Mutational analysis of a nanobody against a carboxymuconolactone decarboxylase-like protein

The surface covered by the nanobody (VHH) was a helical face of a carboxymuconolactone decarboxylase-like domain-containing protein from Eubacteriales, where charged side chains bordered a hydrophobic patch. All structures and binding outcomes below came from computation, and none was measured.

Target sequence: MEGVNPMETGQLIKKFTKEGNRKLDKEYSGTRKAIYQLAFEKTREYMRVGDVGLGPDEREILTILIANSMMQSFSLGYGIGKVEGLTNRQIHL

Starting nanobody: DVQLQESGGGLVQAGGSLRLSCAASGSVLRFFSMGWWRQAPGKEREFVARILINDSTELADSVKGRFTISIDSAENTLALQMNRLKPEDTAVYYCFARNLRKYWGQGTQVTVSS

Residues are numbered sequentially along each chain, not by an antibody scheme, and mutations always refer to the binder. Initially, Arg30 in CDR1 contacted target Asn21, Asp25 and Met71, while Phe32 and Ile53 (CDR2) lay against target Tyr36. In CDR3, Arg98 and Lys102 formed salt bridges and Leu100 made hydrophobic contacts. Each trial modified the current lead, at first this starting design.

Trial 1. The Phe32Pro + Arg98Lys variant was predicted to bind the target less well than the current lead. Phe32 had packed against target Tyr36 and Ile64, and Arg98 had bridged target Asp57 and Glu60. The variant could not be placed reliably, so the cause was unresolved, although lysine offers fewer hydrogen-bond donors than arginine.

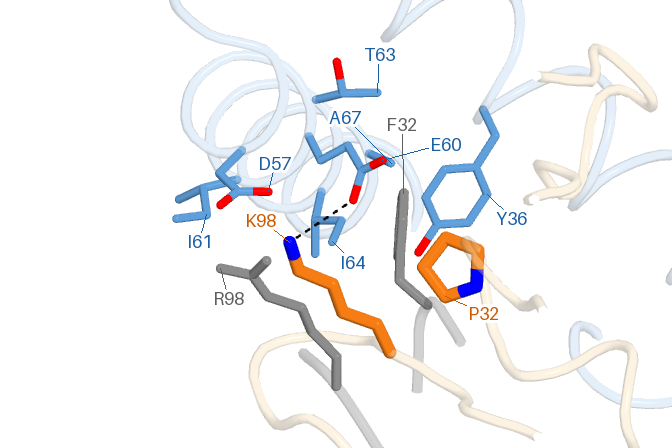
Phe32Pro + Arg98Lys near target Tyr36, Asp57, Glu60 and Ile64, with old side chains gray, new ones orange and target residues blue. The close-ups each come from a single predicted structure, whose polar contacts are dashed; the discussion ignores those that don't recur across predictions.

Trial 2. With Phe32Ile + Leu100Met, predicted binding ranked alongside the current lead, which was retained. Ile32 kept the contacts with target Tyr36 and Ile64 and added Phe40, Glu60 and Thr63, while Met100 covered target Ile64 and Leu65 as leucine had. Both sites apparently tolerated other hydrophobic side chains, but the added contacts brought no evident gain.

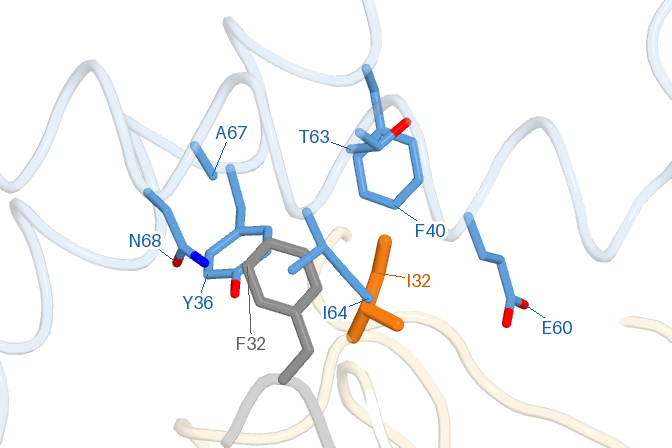
Phe32Ile beside target Tyr36, Phe40 and Ile64.

Trial 3. Binding with Ile53Leu + Asn54Gly was predicted to improve, and the variant became the current lead. In CDR2, Leu53 stayed on target Tyr36 but left target Arg32, and position 54 made no lasting contact before or after. The pose shifted and binder Leu29 gained a backbone hydrogen bond to target Arg32, so the benefit may have been indirect.

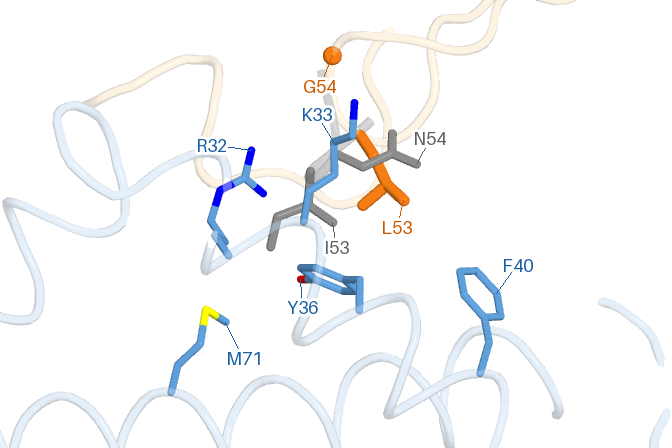
Ile53Leu + Asn54Gly near target Arg32, Lys33 and Tyr36.

Trial 4. The modelled interface after Ser27Ile + Arg98Lys was much less stable, and no dependable pose emerged. Ser27 in CDR1 had rested against target Asp25, a poor partner for isoleucine. Lysine at 98 had now featured in two setbacks, suggesting that positive charge alone might not satisfy target Asp57 and Glu60.

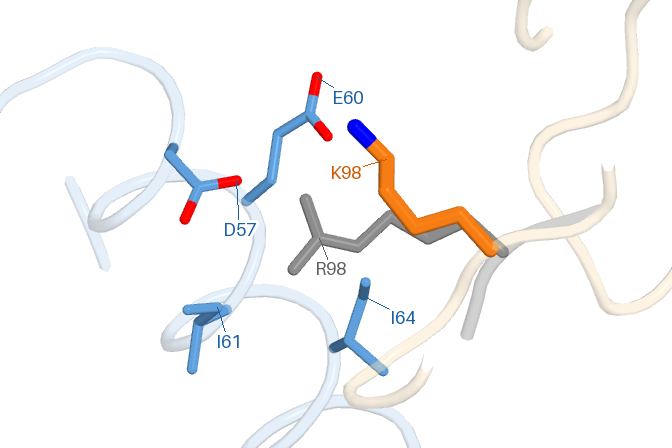
Arg98Lys, laid onto the earlier pose, near target Asp57 and Glu60.

Trial 5. The predicted consequence of Leu29His + Arg101Lys was preserved binding, and the lead did not change. His29 lost leucine's packing against target Asp25 but kept the backbone hydrogen bond to target Arg32, which needs no particular side chain. Neither residue at CDR3 position 101 engaged the target consistently.

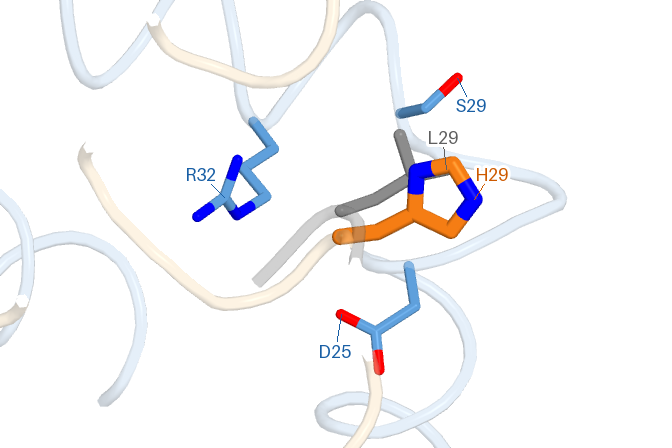
Leu29His beside target Asp25 and Arg32.

Trial 6. Arg30Ile + Arg98Phe was expected to be highly detrimental to binding, and left the pose uncertain. In this lead, Arg30 only grazed the target, whereas Arg98 paired with target Asp57 and Glu60. Phenylalanine cannot form those salt bridges, making their loss the likelier cause.

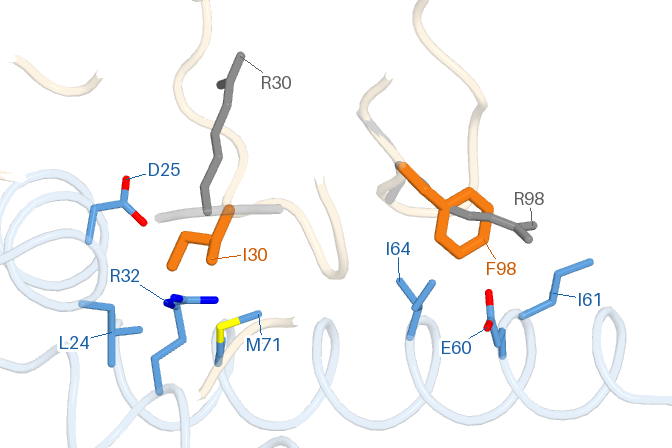
Arg30Ile + Arg98Phe, laid onto the earlier pose, near target Asp25, Arg32 and Glu60.

Trial 7. The Arg30Tyr + Phe31Leu + Phe32Leu + Arg50Met variant was a far poorer predicted binder, with no credible placement. It altered three consecutive CDR1 residues, including Phe32 on target Tyr36, Glu60 and Ile64, and removed the salt bridge from Arg50 in CDR2 to target Glu60. Losing two positive charges near acidic residues may have mattered, but no single mutation could be blamed.

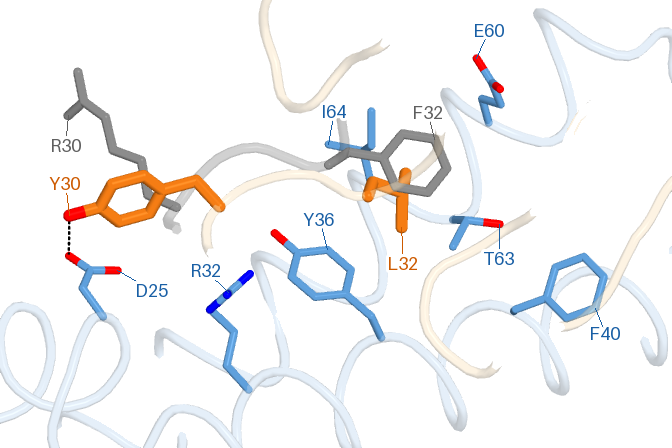
Phe32Leu and Arg30Tyr near target Asp25, Arg32, Tyr36 and Ile64.

Trial 8. With Leu29His + Phe31Asn + Phe32Leu + Leu53Trp, predicted binding ranked above the current lead, and all four mutations were carried forward. His29 packed against target Asp25 and Arg32, Asn31 remained peripheral, and Leu32 preserved phenylalanine's contacts. Trp53 lay on target Tyr36 and added a backbone hydrogen bond to target Arg32. Binder Ser27 gained a hydrogen bond to target Asp25, and Arg30 gained others to target Asn21 and Tyr36, although Arg50 lost its salt bridge. Better seating of CDR1 plausibly contributed, but the mutations' separate effects were unknown.

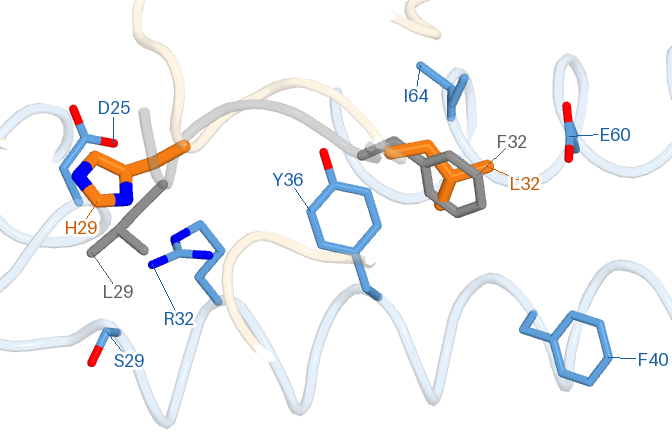
Phe32Leu and Leu29His near target Asp25, Arg32, Tyr36 and Ile64.

Trial 9. Binding with Arg98Gly + Leu100Met was predicted to worsen sharply, and the pose became unreliable. Methionine had been tolerated against target Ile64 and Leu65 in trial 2, so suspicion fell on glycine, which had no side chain to offer target Asp57 and Glu60.

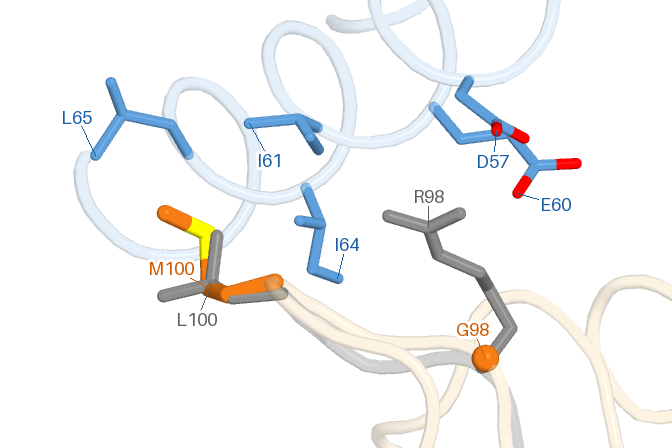
Arg98Gly + Leu100Met near target Asp57, Glu60, Ile64 and Leu65.

Trial 10. After Leu32Ile + Arg98Val, the computed interface was far less stable and had no well-defined arrangement. Isoleucine at 32 had earlier fitted against target Tyr36 and Ile64. The short, nonpolar valine, unable to pair with either target carboxylate, was the more probable liability.

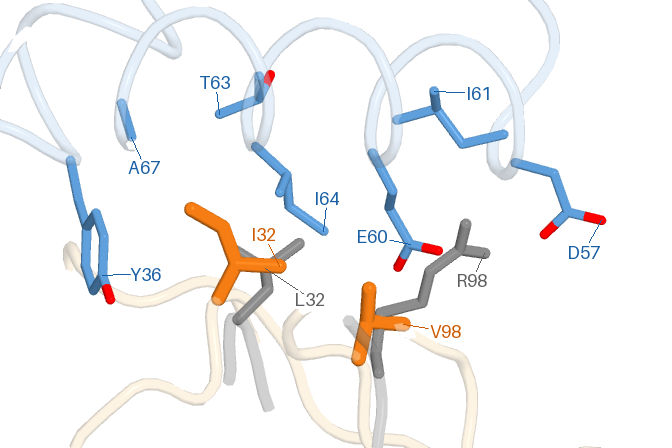
Leu32Ile + Arg98Val near target Tyr36, Asp57, Glu60 and Ile64.

Trial 11. Arg30His + Arg98Ala resulted in greatly weakened predicted binding, without a trustworthy pose. By now Arg30 hydrogen-bonded to target Asn21, formed a salt bridge with Asp25 and packed on Met71, despite lying near the like-charged target Arg32. Histidine, shorter and mostly neutral, probably could not reproduce this network, and alanine removed the Arg98 salt bridges as well.

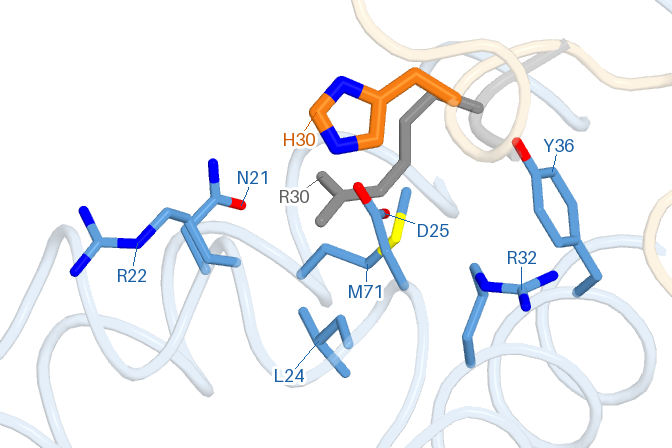
Arg30His, laid onto the earlier pose, near target Asn21, Asp25 and Met71.

Trial 12. Leu32Pro + Asn99Arg was predicted to be detrimental to binding. Pro32 still touched target Tyr36 and Ile64 but no longer Glu60, and CDR3 position 99 only brushed target Ile64 in either form. Although Trp53 gained packing, binder His29 lost contact with target Asp25, and Arg30 lost its contacts with target Tyr36 and Met71. Proline may have distorted CDR1.

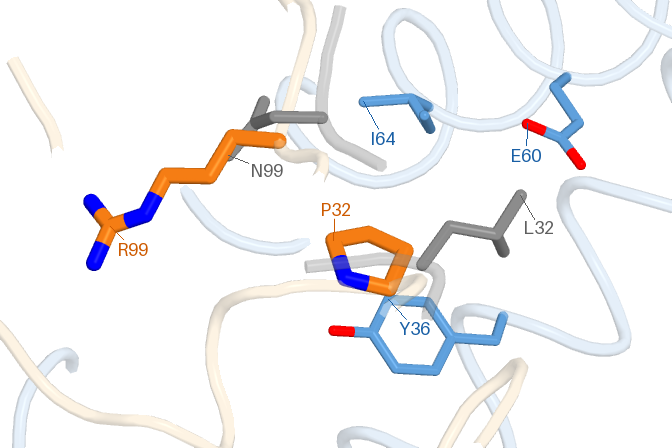
Leu32Pro + Asn99Arg near target Tyr36, Glu60 and Ile64.

Trial 13. The Leu32Glu + Gly54Asn + Arg98Ser + Leu100Arg variant was a much worse predicted binder and adopted a different pose. Glu32 formed a salt bridge with target Arg32, Asn54 barely reached the target, and Ser98 hydrogen-bonded to target Glu60. Arg100 left target Ile64 and Leu65 for the Asn21, Asp25 and Met71 site formerly held by binder Arg30. These new polar contacts apparently could not replace the original salt bridges and hydrophobic packing.

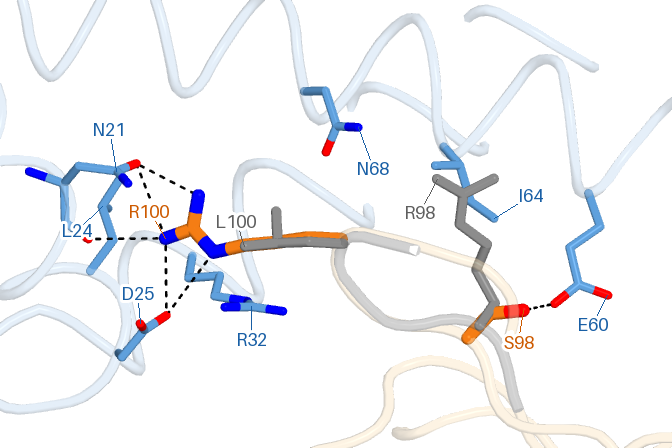
Leu100Arg and Arg98Ser, with the old binder laid onto the new pose, near target Asn21, Asp25, Glu60 and Ile64.

Trial 14. With Arg98Trp + Lys102His, predicted binding ranked far below the current lead, and the binder's position was indeterminate. Both original residues had formed salt bridges with target Asp57. Their largely uncharged replacements presumably left that acidic site without a partner.

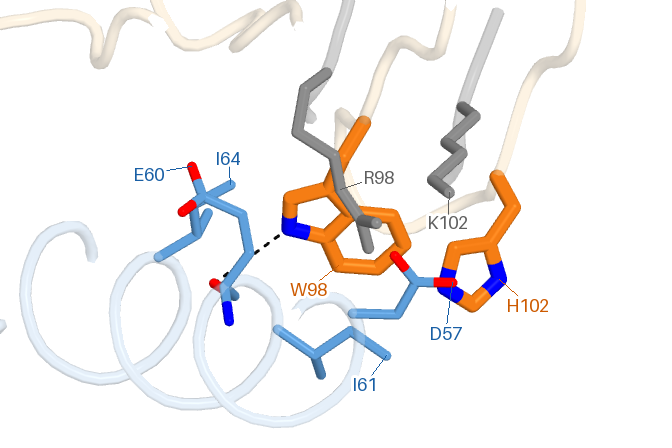
Arg98Trp + Lys102His near target Asp57 and Glu60.

Trial 15. Binding with Leu32Ala + Asp55Pro + Arg98Gln + Lys102Phe was predicted to deteriorate greatly, and no convincing pose was found. Alanine shortened a hydrophobic contact, proline removed the CDR2 salt bridge to target Lys33, and both CDR3 charges facing target Asp57 were lost. Any of these could have contributed.

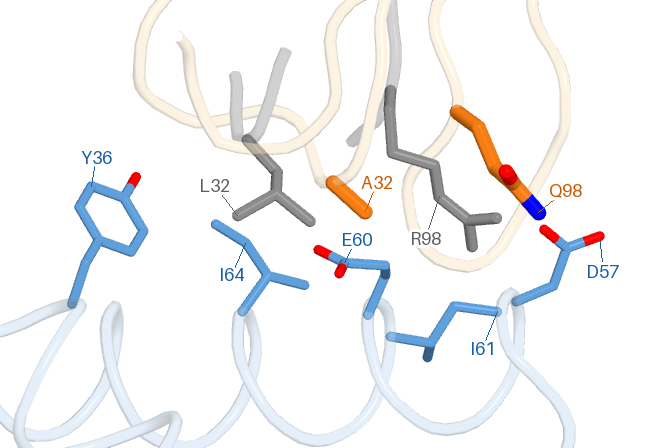
Leu32Ala and Arg98Gln near target Tyr36, Asp57, Glu60 and Ile64.

Trial 16. The modelled interface after Arg30Val + Arg98Leu was far less stable, with an unresolved pose. Aliphatic side chains could supply neither Arg30's polar bonds to target Asn21 and Asp25 nor Arg98's to target Asp57 and Glu60, which probably explained the loss.

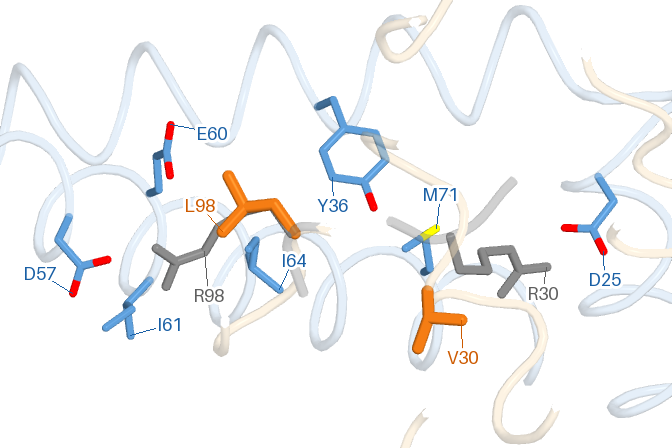
Arg30Val + Arg98Leu, laid onto the earlier pose, near target Asp25, Asp57 and Glu60.

Trial 17. The predicted consequence of Ser27Gly + Arg30Gln + Gly54Gln + Asp55Ser was severely weakened binding. Gly27 lost the hydrogen bond to target Asp25, Gln30 kept only faint contacts, and Gln54 stayed marginal. Ser55 reduced the salt bridge with target Lys33 to a hydrogen bond. Arg98 was unchanged and binder Arg50 regained target Glu60, suggesting that pairing with this acidic site could not offset losses in CDR1 and CDR2.

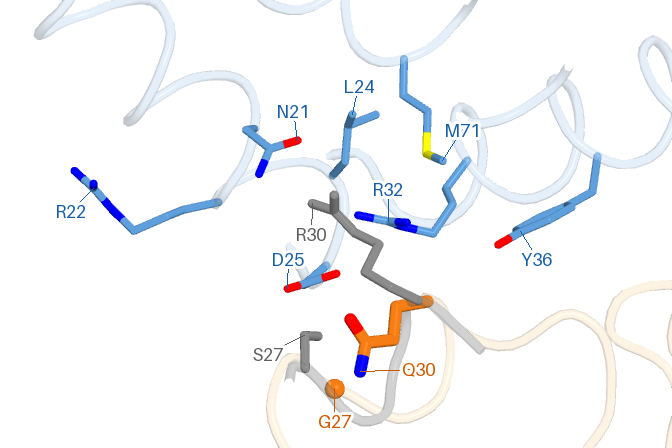
Arg30Gln and Ser27Gly near target Asn21, Asp25, Arg32 and Met71.

Trial 18. Gly54Asn + Arg101Lys was expected to benefit binding, and the variant became the current lead. The restored Asn54 only skimmed target Lys33 and Lys101 made no steady contact, so direct interactions did not explain the gain. Binder Leu32 and Trp53 both newly packed against target Phe40, and Trp53 also reached Lys33, which may have reflected a closer fit.

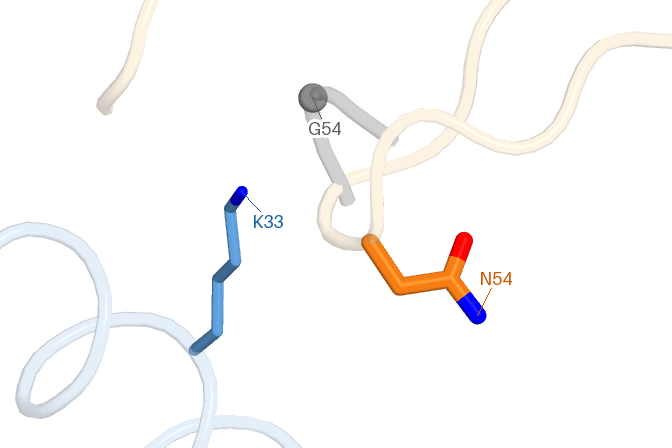
Gly54Asn, with the old binder laid onto the new pose, beside target Lys33.

Trial 19. The His29Tyr + Arg98Tyr variant was predicted to bind far less well and could not be positioned with confidence. His29 had lain against target Asp25 and Arg32, where tyrosine's effect was unknown. At 98, a neutral ring could not replace the salt bridges to target Asp57 and Glu60.

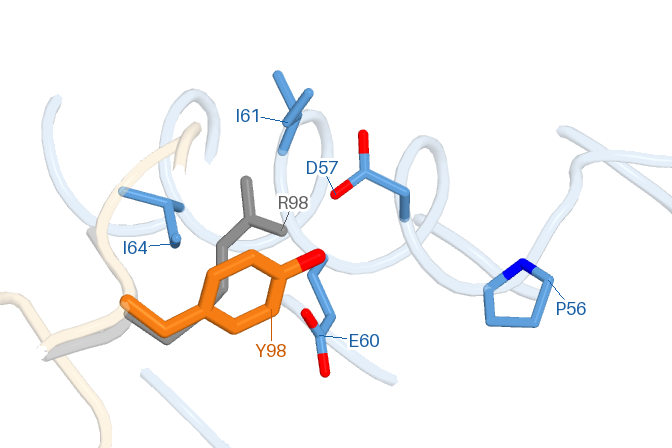
Arg98Tyr, laid onto the earlier pose, near target Asp57 and Glu60.

The best design overall came from trial 18 and differed from the start by Leu29His + Phe31Asn + Phe32Leu + Ile53Trp + Arg101Lys. Its interface was modelled with confidence, and its predicted binding was far better than the starting design's.

Final nanobody: DVQLQESGGGLVQAGGSLRLSCAASGSVHRNLSMGWWRQAPGKEREFVARILWNDSTELADSVKGRFTISIDSAENTLALQMNRLKPEDTAVYYCFARNLKKYWGQGTQVTVSS

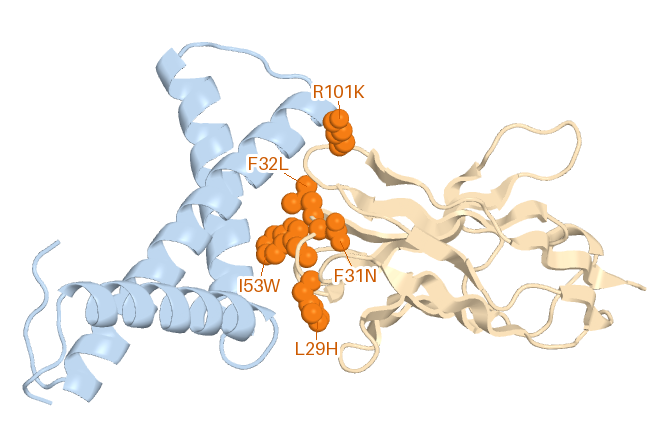
The final complex, with the target pale blue, the binder pale orange and side chains differing from the start shown as orange spheres.

For this target, the predictions favored hydrophobic packing flanked by complementary charges. Arg98, supported by Lys102, served the acidic site at target Asp57 and Glu60, while Arg30, with Ser27 and His29, served the region around target Asn21 and Asp25. Every variant replacing either arginine fared worse, even with lysine at 98, although each carried other mutations. Between these sites, the models favored leucine or a similar hydrophobic residue at 32 and 100 against target Ile64 and its neighbors, tryptophan at 53 over target Tyr36 and Phe40, and aspartate at 55 opposite target Lys33. Variants that removed the flanking charges, put proline at 32 or introduced charge at 32 and 100 were disfavored.